# Fitting a nanobody to an MmcQ/YjbR family protein

Target, an MmcQ/YjbR family DNA-binding protein from Actinomycetes, possibly one domain of it: MRFRVGRLVYAAFYQDDTIMGFGFPREERAALVASEPEKFLMPRPSDMRYRWVCVRLDALDVEELRELLVDAWRMCVPKKVAAAYEG

Starting nanobody: QVQLQESGGGLVQAGGSLRLSCAASERRLSRHAMGWFRQGPGKEREFAAAITAFVGNTYYADSVKGRFTISRDNDKNTVYLQMNSLKPDDTAVYYCAALSPNLDDEDDLLSLVRYWGQGTQVTVSS

Residues are numbered sequentially along each chain as shown, so the nanobody numbers follow no antibody scheme.

The site is mostly helical. One helix offers Glu28, Ala31 and Leu32. Another carries Glu64, Glu67, Val70, Asp71, Arg74 and Met75, with Lys79 just beyond. Phe24 and Pro25 add a greasy loop. The surface therefore mixes acidic patches, a few basic side chains and some hydrophobic ground.

In the starting design, CDR1 faces the acids: the binder's Arg28 pairs with the target's Glu67, and Arg31 with Glu36 and Glu64. CDR2 lies along Glu28, with Phe54 reaching Ala31 and Leu32. CDR3 covers the ground from Phe24 to Lys79.

Every structure and every change in binding here is computed, not measured, and whether any of these designs really binds is unknown. Each trial alters the working design, meaning the best one so far by prediction.

## Proline in place of Ala53, tyrosine in place of Ser100, threonine in place of Ser111

Is this trio expected to be affinity-enhancing or affinity-reducing? Expected to be enhancing, so all three substitutions are carried forward. In CDR2, Ala53 makes a backbone hydrogen bond to the target's Glu28; Pro53 rests against that residue instead. In CDR3, Ser100 has a hydrogen bond to Arg74, while Tyr100 spreads over Val70, Asp71 and Arg74. Thr111 keeps Ser111's backbone hydrogen bond to Arg74 and adds one from its side chain. The broad tyrosine ring probably helps by covering more surface, but the three changes arrive together and none can be credited alone.

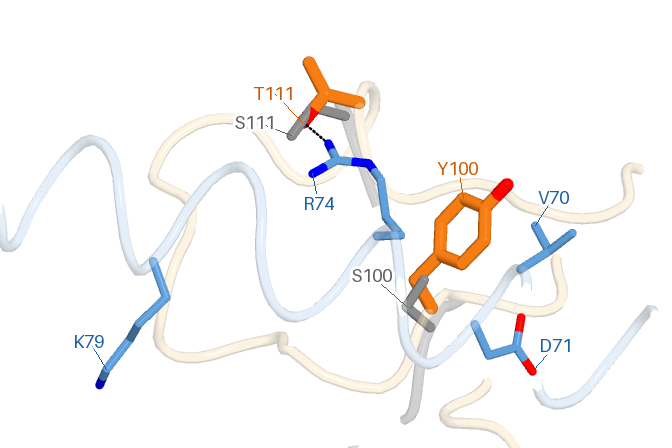
Tyrosine in place of Ser100 and threonine in place of Ser111, with the old side chains gray, the new ones orange, and the target's Val70, Asp71, Arg74 and Lys79 blue. Dashes in these pictures mark polar contacts in a single prediction; the description keeps to bonds found in a majority of the models.

## Arginine in place of Pro53

I'm planning to introduce arginine in place of Pro53, in CDR2. What happens to predicted binding? It decreases, and by a large margin, so proline stays. Pro53 sits against the target's Glu28. An arginine beside a glutamate sounds attractive, yet the modelled Arg53 hardly meets it and forms no salt bridge there. Nearby, the binder's Arg31 loses its contacts with Leu32 and Glu64 and exchanges a salt bridge with Glu67 for one with Glu36. A likely reason is that the long, charged side chain gives up proline's compact contact and gains no charge pair in return.

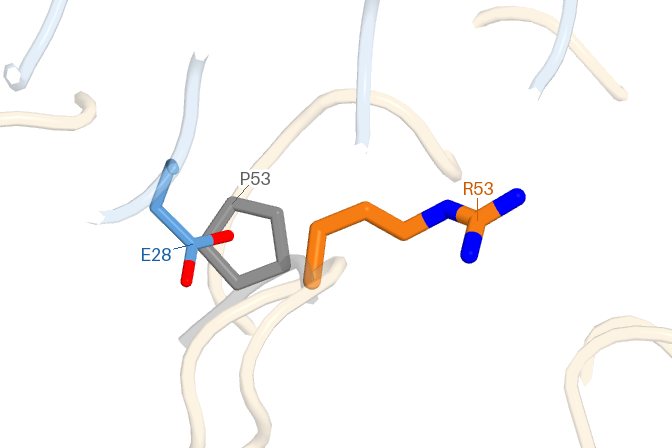
Arginine in place of Pro53, drawn with the target's Glu28.

## Threonine in place of Arg31, tyrosine in place of Asn102, glycine in place of Glu106

Any predicted binding penalty from this trio? Yes, a penalty, and the working design is unchanged. In CDR1, Arg31 forms salt bridges with the target's Glu64 and Glu67 and lies over Leu32 and Leu68; Thr31 makes only marginal contact. In CDR3, Tyr102 keeps Asn102's contact with Met75 and adds Pro25. Glu106 pairs with Arg74 and touches Pro78, whereas Gly106 has no side chain with which to do either. The lost charge pairs may account for the drop, but the trial cannot say which substitution is responsible.

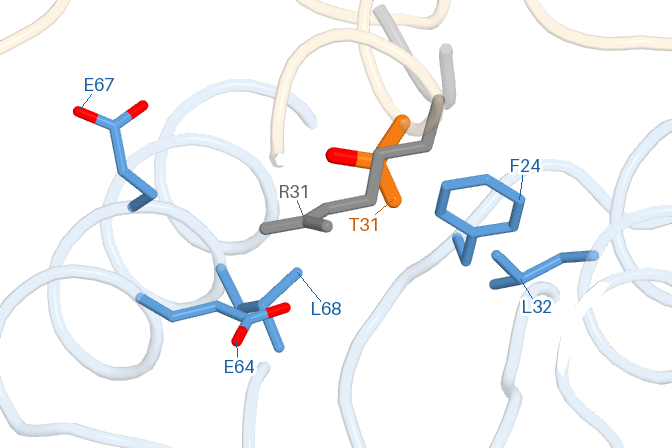
Threonine in place of Arg31, drawn with the target's Phe24, Leu32, Glu64, Glu67 and Leu68.

## Leucine in place of Tyr115

Is leucine in place of Tyr115, at the far end of CDR3, expected to be affinity-enhancing or affinity-reducing? Expected to be neither, and tyrosine is kept. Tyr115 has a hydrogen bond to the target's Glu67; Leu115 has no steady contact with the target at all. Other binder residues rearrange: Arg114 gains a salt bridge with Glu67, while His32 loses its contacts with Glu67 and Asp71. The new charge pair may offset the lost hydrogen bond.

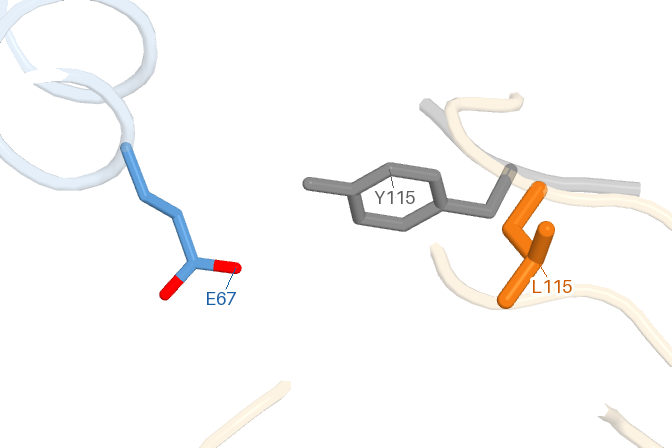
Leucine in place of Tyr115, drawn with the target's Glu67.

## Glycine in place of Val55, tyrosine in place of Asn102, aspartate in place of Glu106

I'm planning to introduce these three together. What happens to predicted binding? It decreases, so none is carried forward. In CDR2, Val55 touches the target's Glu28 and makes a backbone hydrogen bond to it; Gly55 hardly meets it, although neighboring Gly56 picks up a backbone hydrogen bond there. In CDR3, Tyr102 again reaches both Pro25 and Met75. Asp106 keeps the negative charge of Glu106 but loses the salt bridge with Arg74, perhaps because its side chain is shorter. How the penalty divides among the three remains open.

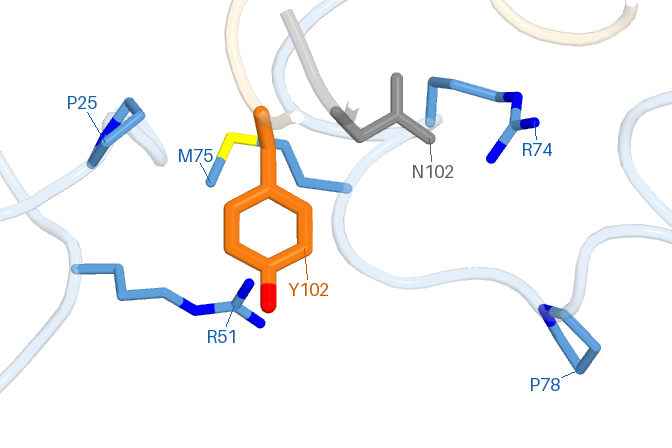
Tyrosine in place of Asn102, drawn with the target's Pro25, Arg51, Arg74, Met75 and Pro78.

## Histidine in place of Asn102

Any predicted binding penalty from histidine in place of Asn102, in CDR3? None; it's a bonus, and His102 joins the working design. Asn102 lies against the target's Met75. His102 keeps that contact and extends to Arg74, while the binder's Pro101 now meets Phe24. The gain plausibly comes from the flat aromatic ring, which can cover both the methionine and the arginine side chain. It comes despite the loss of two contacts from His32, to Glu67 and Asp71.

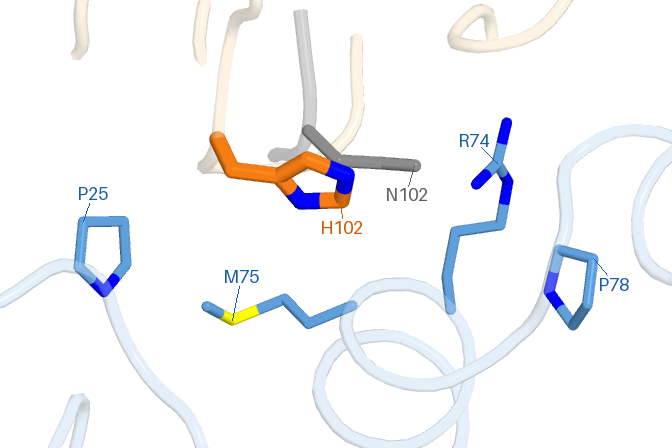
Histidine in place of Asn102, drawn with the target's Pro25, Arg74, Met75 and Pro78.

## Tryptophan in place of Phe54

Is tryptophan in place of Phe54, in CDR2, expected to be affinity-enhancing or affinity-reducing? Expected to be neither, so phenylalanine remains. Phe54 lies over the target's Glu28, Ala31, Leu32 and Ser35 and makes a backbone hydrogen bond to Glu28. Trp54 preserves all of this except the Ser35 contact. Both side chains are large, hydrophobic aromatics, which probably explains why the exchange matters so little.

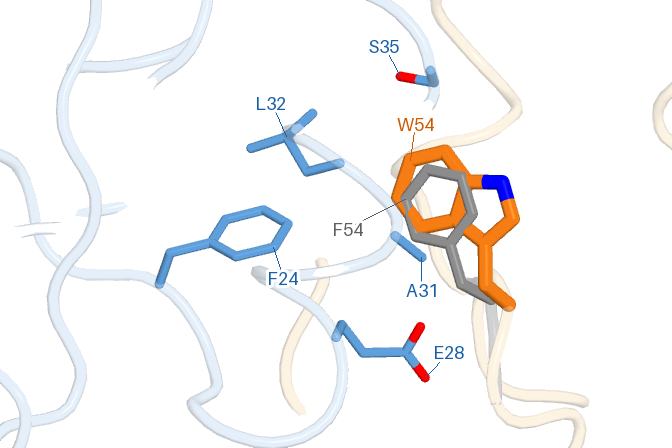
Tryptophan in place of Phe54, drawn with the target's Phe24, Glu28, Ala31, Leu32 and Ser35.

## Arginine in place of His32, tryptophan in place of Thr111, phenylalanine in place of Arg114

I'm planning to introduce these three together. What happens to predicted binding? It decreases, and the working design stands. In CDR1, His32 has only slight contact with the target's Glu67 and Asp71; Arg32 forms a salt bridge with Asp71 but comes close to the like-charged Arg74. In CDR3, Trp111 drops both of Thr111's hydrogen bonds to Arg74 and meets Glu28 instead. Phe114 gives up Arg114's salt bridge with Asp71 and its hydrogen bond to the backbone of Glu67. The whole nanobody also shifts on the target, so the loss cannot be pinned on one substitution.

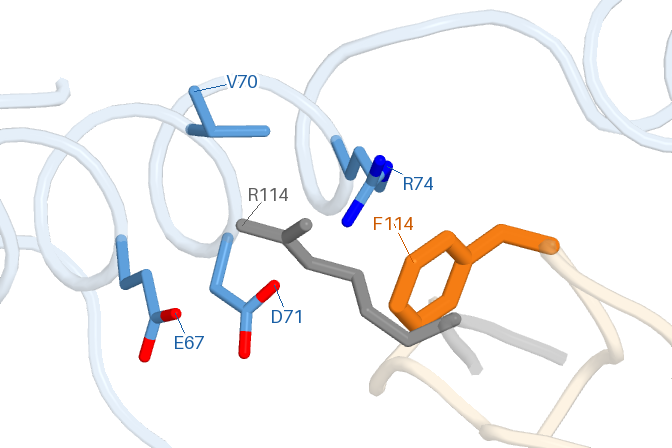
Phenylalanine in place of Arg114, drawn with the target's Glu67, Val70, Asp71 and Arg74.

## Lysine in place of His32

Any predicted binding penalty from lysine in place of His32, in CDR1? None; it's a bonus, and Lys32 is carried forward. Where His32 scarcely reaches the target's Glu67 and Asp71, Lys32 forms salt bridges with both. A full positive charge between two acids is the likely source of the gain. The binder's Arg114 moves its own salt bridge from Asp71 to Glu67, and Arg31 loses its pairing with Glu67.

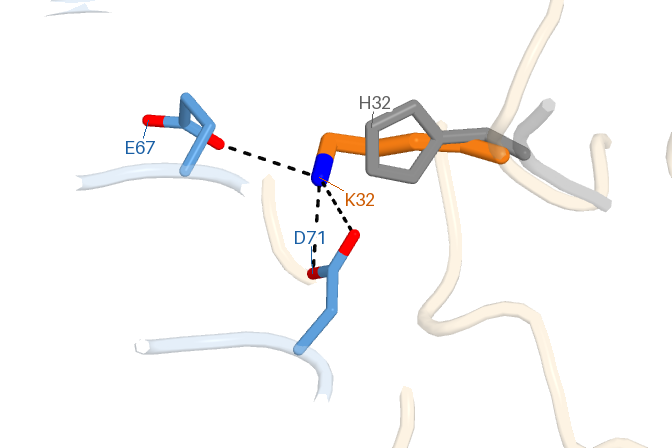
Lysine in place of His32, drawn with the target's Glu67 and Asp71.

## Tyrosine in place of Phe54, proline in place of Asp107, glutamate in place of Asp108

Is this trio expected to be affinity-enhancing or affinity-reducing? Expected to be strongly reducing, so all three are dropped. In CDR2, Tyr54 reproduces Phe54's contacts with the target's Glu28, Ala31, Leu32 and Ser35. In CDR3, Asp107 forms a salt bridge with Lys79, and Pro107 touches nothing steadily. Position 108 stays at the margin, near Lys79, with either acid. Elsewhere, Lys32 loses its salt bridge with Glu67, and Tyr100 its hydrogen bond to Glu86. Losing charge pairs may contribute, but the trial does not separate the three substitutions.

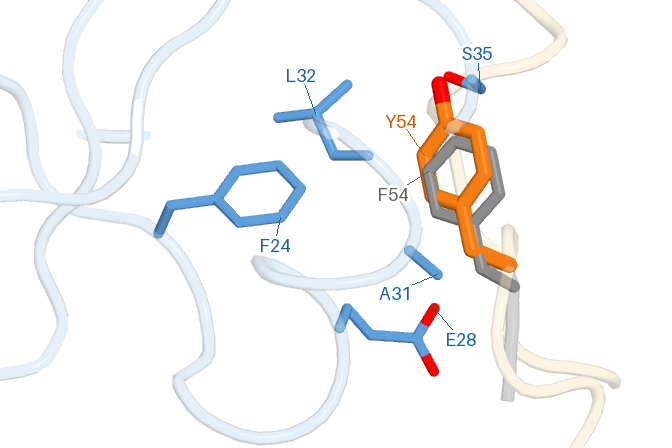
Tyrosine in place of Phe54, drawn with the target's Phe24, Glu28, Ala31, Leu32 and Ser35.

## Threonine in place of Pro101

I'm planning to introduce threonine in place of Pro101, in CDR3. What happens to predicted binding? It decreases, and proline stays. Pro101 nestles against the target's Phe24, Pro25 and Asp71. Thr101 holds on to Pro25 and Asp71 but loses Phe24, and His102 next door loses Arg74. Threonine is more polar than proline, which probably suits the greasy Phe24 less well.

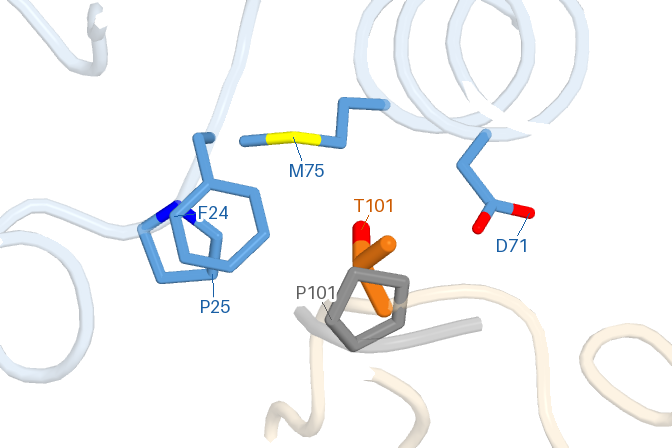
Threonine in place of Pro101, drawn with the target's Phe24, Pro25, Asp71 and Met75.

## Asparagine in place of Tyr115

Any predicted binding penalty from asparagine in place of Tyr115, in CDR3? Yes, a penalty, so tyrosine is retained. Tyr115 lies against the target's Glu67 and hydrogen-bonds to it; Asn115 has no steady contact. Leucine loses the same hydrogen bond at no predicted cost, though in an earlier working design, so that loss alone is not a sufficient explanation. The contacts do not settle why the two differ.

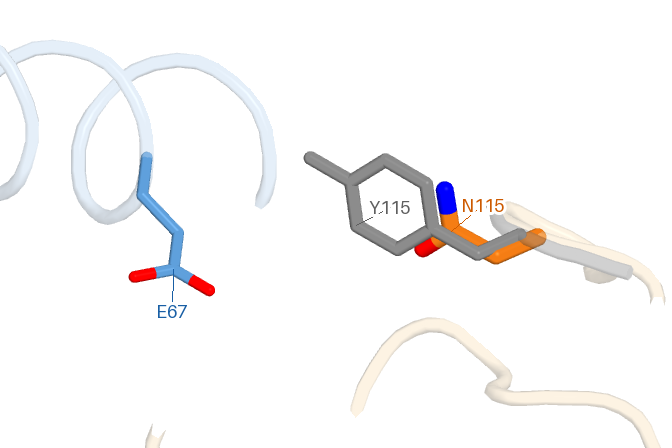
Asparagine in place of Tyr115, drawn with the target's Glu67.

## Threonine in place of Arg31

Is threonine in place of Arg31, in CDR1, expected to be affinity-enhancing or affinity-reducing? Expected to be enhancing, and Thr31 enters the working design. On paper it gives up a lot: Arg31 has salt bridges with the target's Glu36 and Glu64 and contacts with Leu32 and Phe40. Thr31 simply rests against Leu68. But Arg31 also sits near the like-charged Lys39, and relief from that repulsion may be part of the gain. The same substitution appears earlier in a losing trio, before Lys32 is in place, so its value may depend on its surroundings.

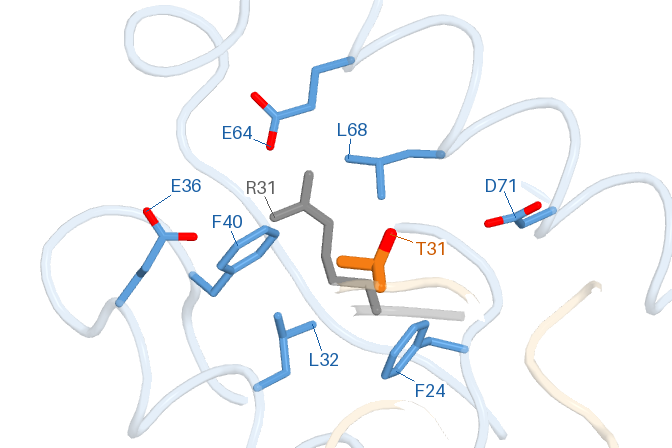
Threonine in place of Arg31, drawn with the target's Phe24, Leu32, Glu36, Phe40, Glu64, Leu68 and Asp71.

## Asparagine in place of Thr52

I'm planning to introduce asparagine in place of Thr52, in CDR2. What happens to predicted binding? It stays put, and threonine is kept. Thr52 has a hydrogen bond to the target's Glu28; Asn52 lies against the same residue without one. Farther off, the binder's Arg27 and Arg28 gain salt bridges with Glu64 and Glu63, while Glu106 loses its pairing with Arg74. These gains and losses may roughly cancel.

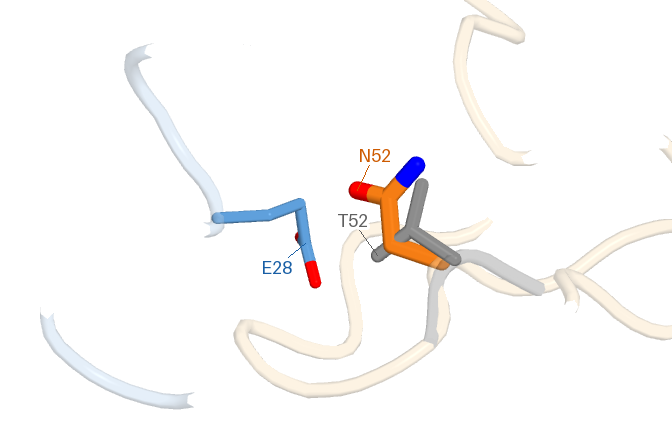
Asparagine in place of Thr52, drawn with the target's Glu28.

## Glutamine in place of Tyr100

Any predicted binding penalty from glutamine in place of Tyr100, in CDR3? Yes, a penalty, and tyrosine stays. Tyr100 spans the target's Val70, Asp71, Arg74 and Glu86, with a hydrogen bond to Glu86. Gln100 retains only a hydrogen bond to Arg74. The likely reason is the loss of the aromatic ring and the surface it covers. Neighbors loosen too: Thr31 loses Leu68, and His102 loses Arg74.

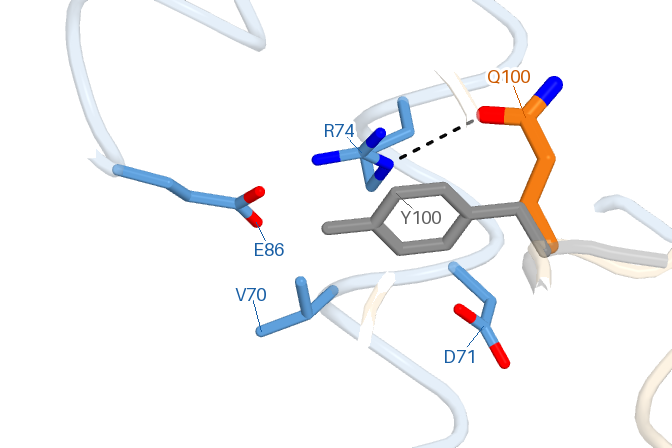
Glutamine in place of Tyr100, drawn with the target's Val70, Asp71, Arg74 and Glu86.

## Histidine in place of Pro53

Is histidine in place of Pro53, in CDR2, expected to be affinity-enhancing or affinity-reducing? Expected to be reducing, so proline holds its place. Pro53 rests against the target's Glu28, whereas His53 makes a backbone hydrogen bond to it. That extra bond does not rescue the design. Thr31 loses Leu68, Phe54 loses Ser35 and Tyr100 loses Glu86, so the bulkier side chain may be disturbing the fit around it.

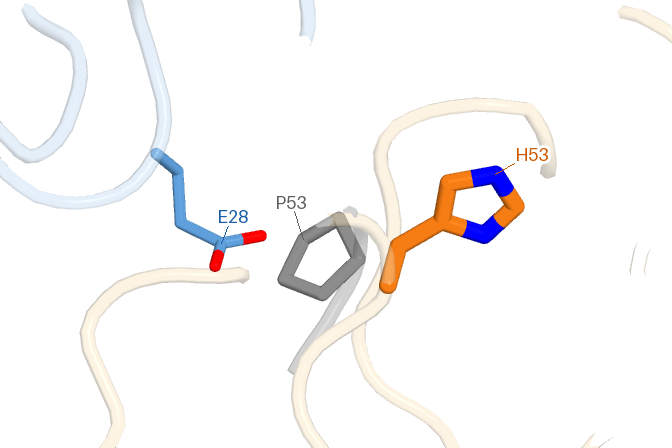
Histidine in place of Pro53, drawn with the target's Glu28.

## The best design and what this target wants

The best design is the working design with Thr31, Lys32, Pro53, Tyr100, His102 and Thr111, and it is predicted to bind far better than the start.

Final nanobody: QVQLQESGGGLVQAGGSLRLSCAASERRLSTKAMGWFRQGPGKEREFAAAITPFVGNTYYADSVKGRFTISRDNDKNTVYLQMNSLKPDDTAVYYCAALYPHLDDEDDLLTLVRYWGQGTQVTVSS

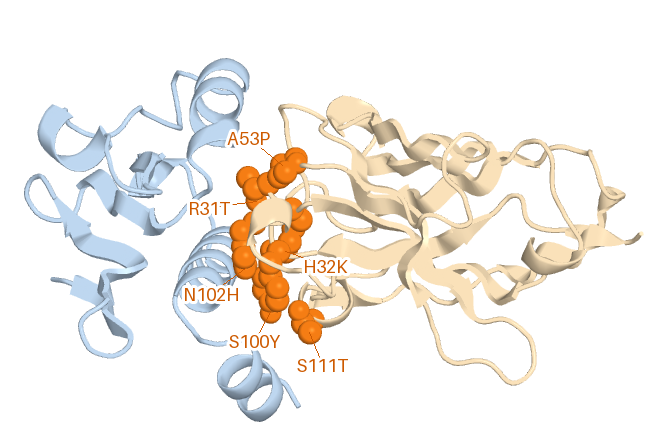
The whole final complex, with the target pale blue, the binder pale orange, and the side chains that differ from the start shown as orange spheres.

The predictions favor a positive charge at position 32, where lysine meets Glu67 and Asp71. Arginine there is tested only within a losing group. With Lys32 in place, a small threonine at 31 is preferred to another arginine.

In CDR2, they favor compact proline at 53 over arginine or histidine, even beside acidic Glu28. Position 54 calls for a large aromatic over Ala31 and Leu32: phenylalanine and tryptophan score alike, and tyrosine is unresolved. Position 52 tolerates a small polar change.

In CDR3, they favor a broad aromatic at 100, proline at 101 against Phe24 and Pro25, and histidine at 102 over Arg74 and Met75. Tyrosine at 115 is the safe choice, since asparagine costs binding and leucine is neutral in the one background tried. Acids at 106 and 107 can pair with Arg74 and Lys79; changes there appear only in losing groups, so keeping them is prudent rather than proven.

What to avoid is trading snug contacts for charge or polarity that finds no partner, or placing positive side chains near Lys39 or Arg74.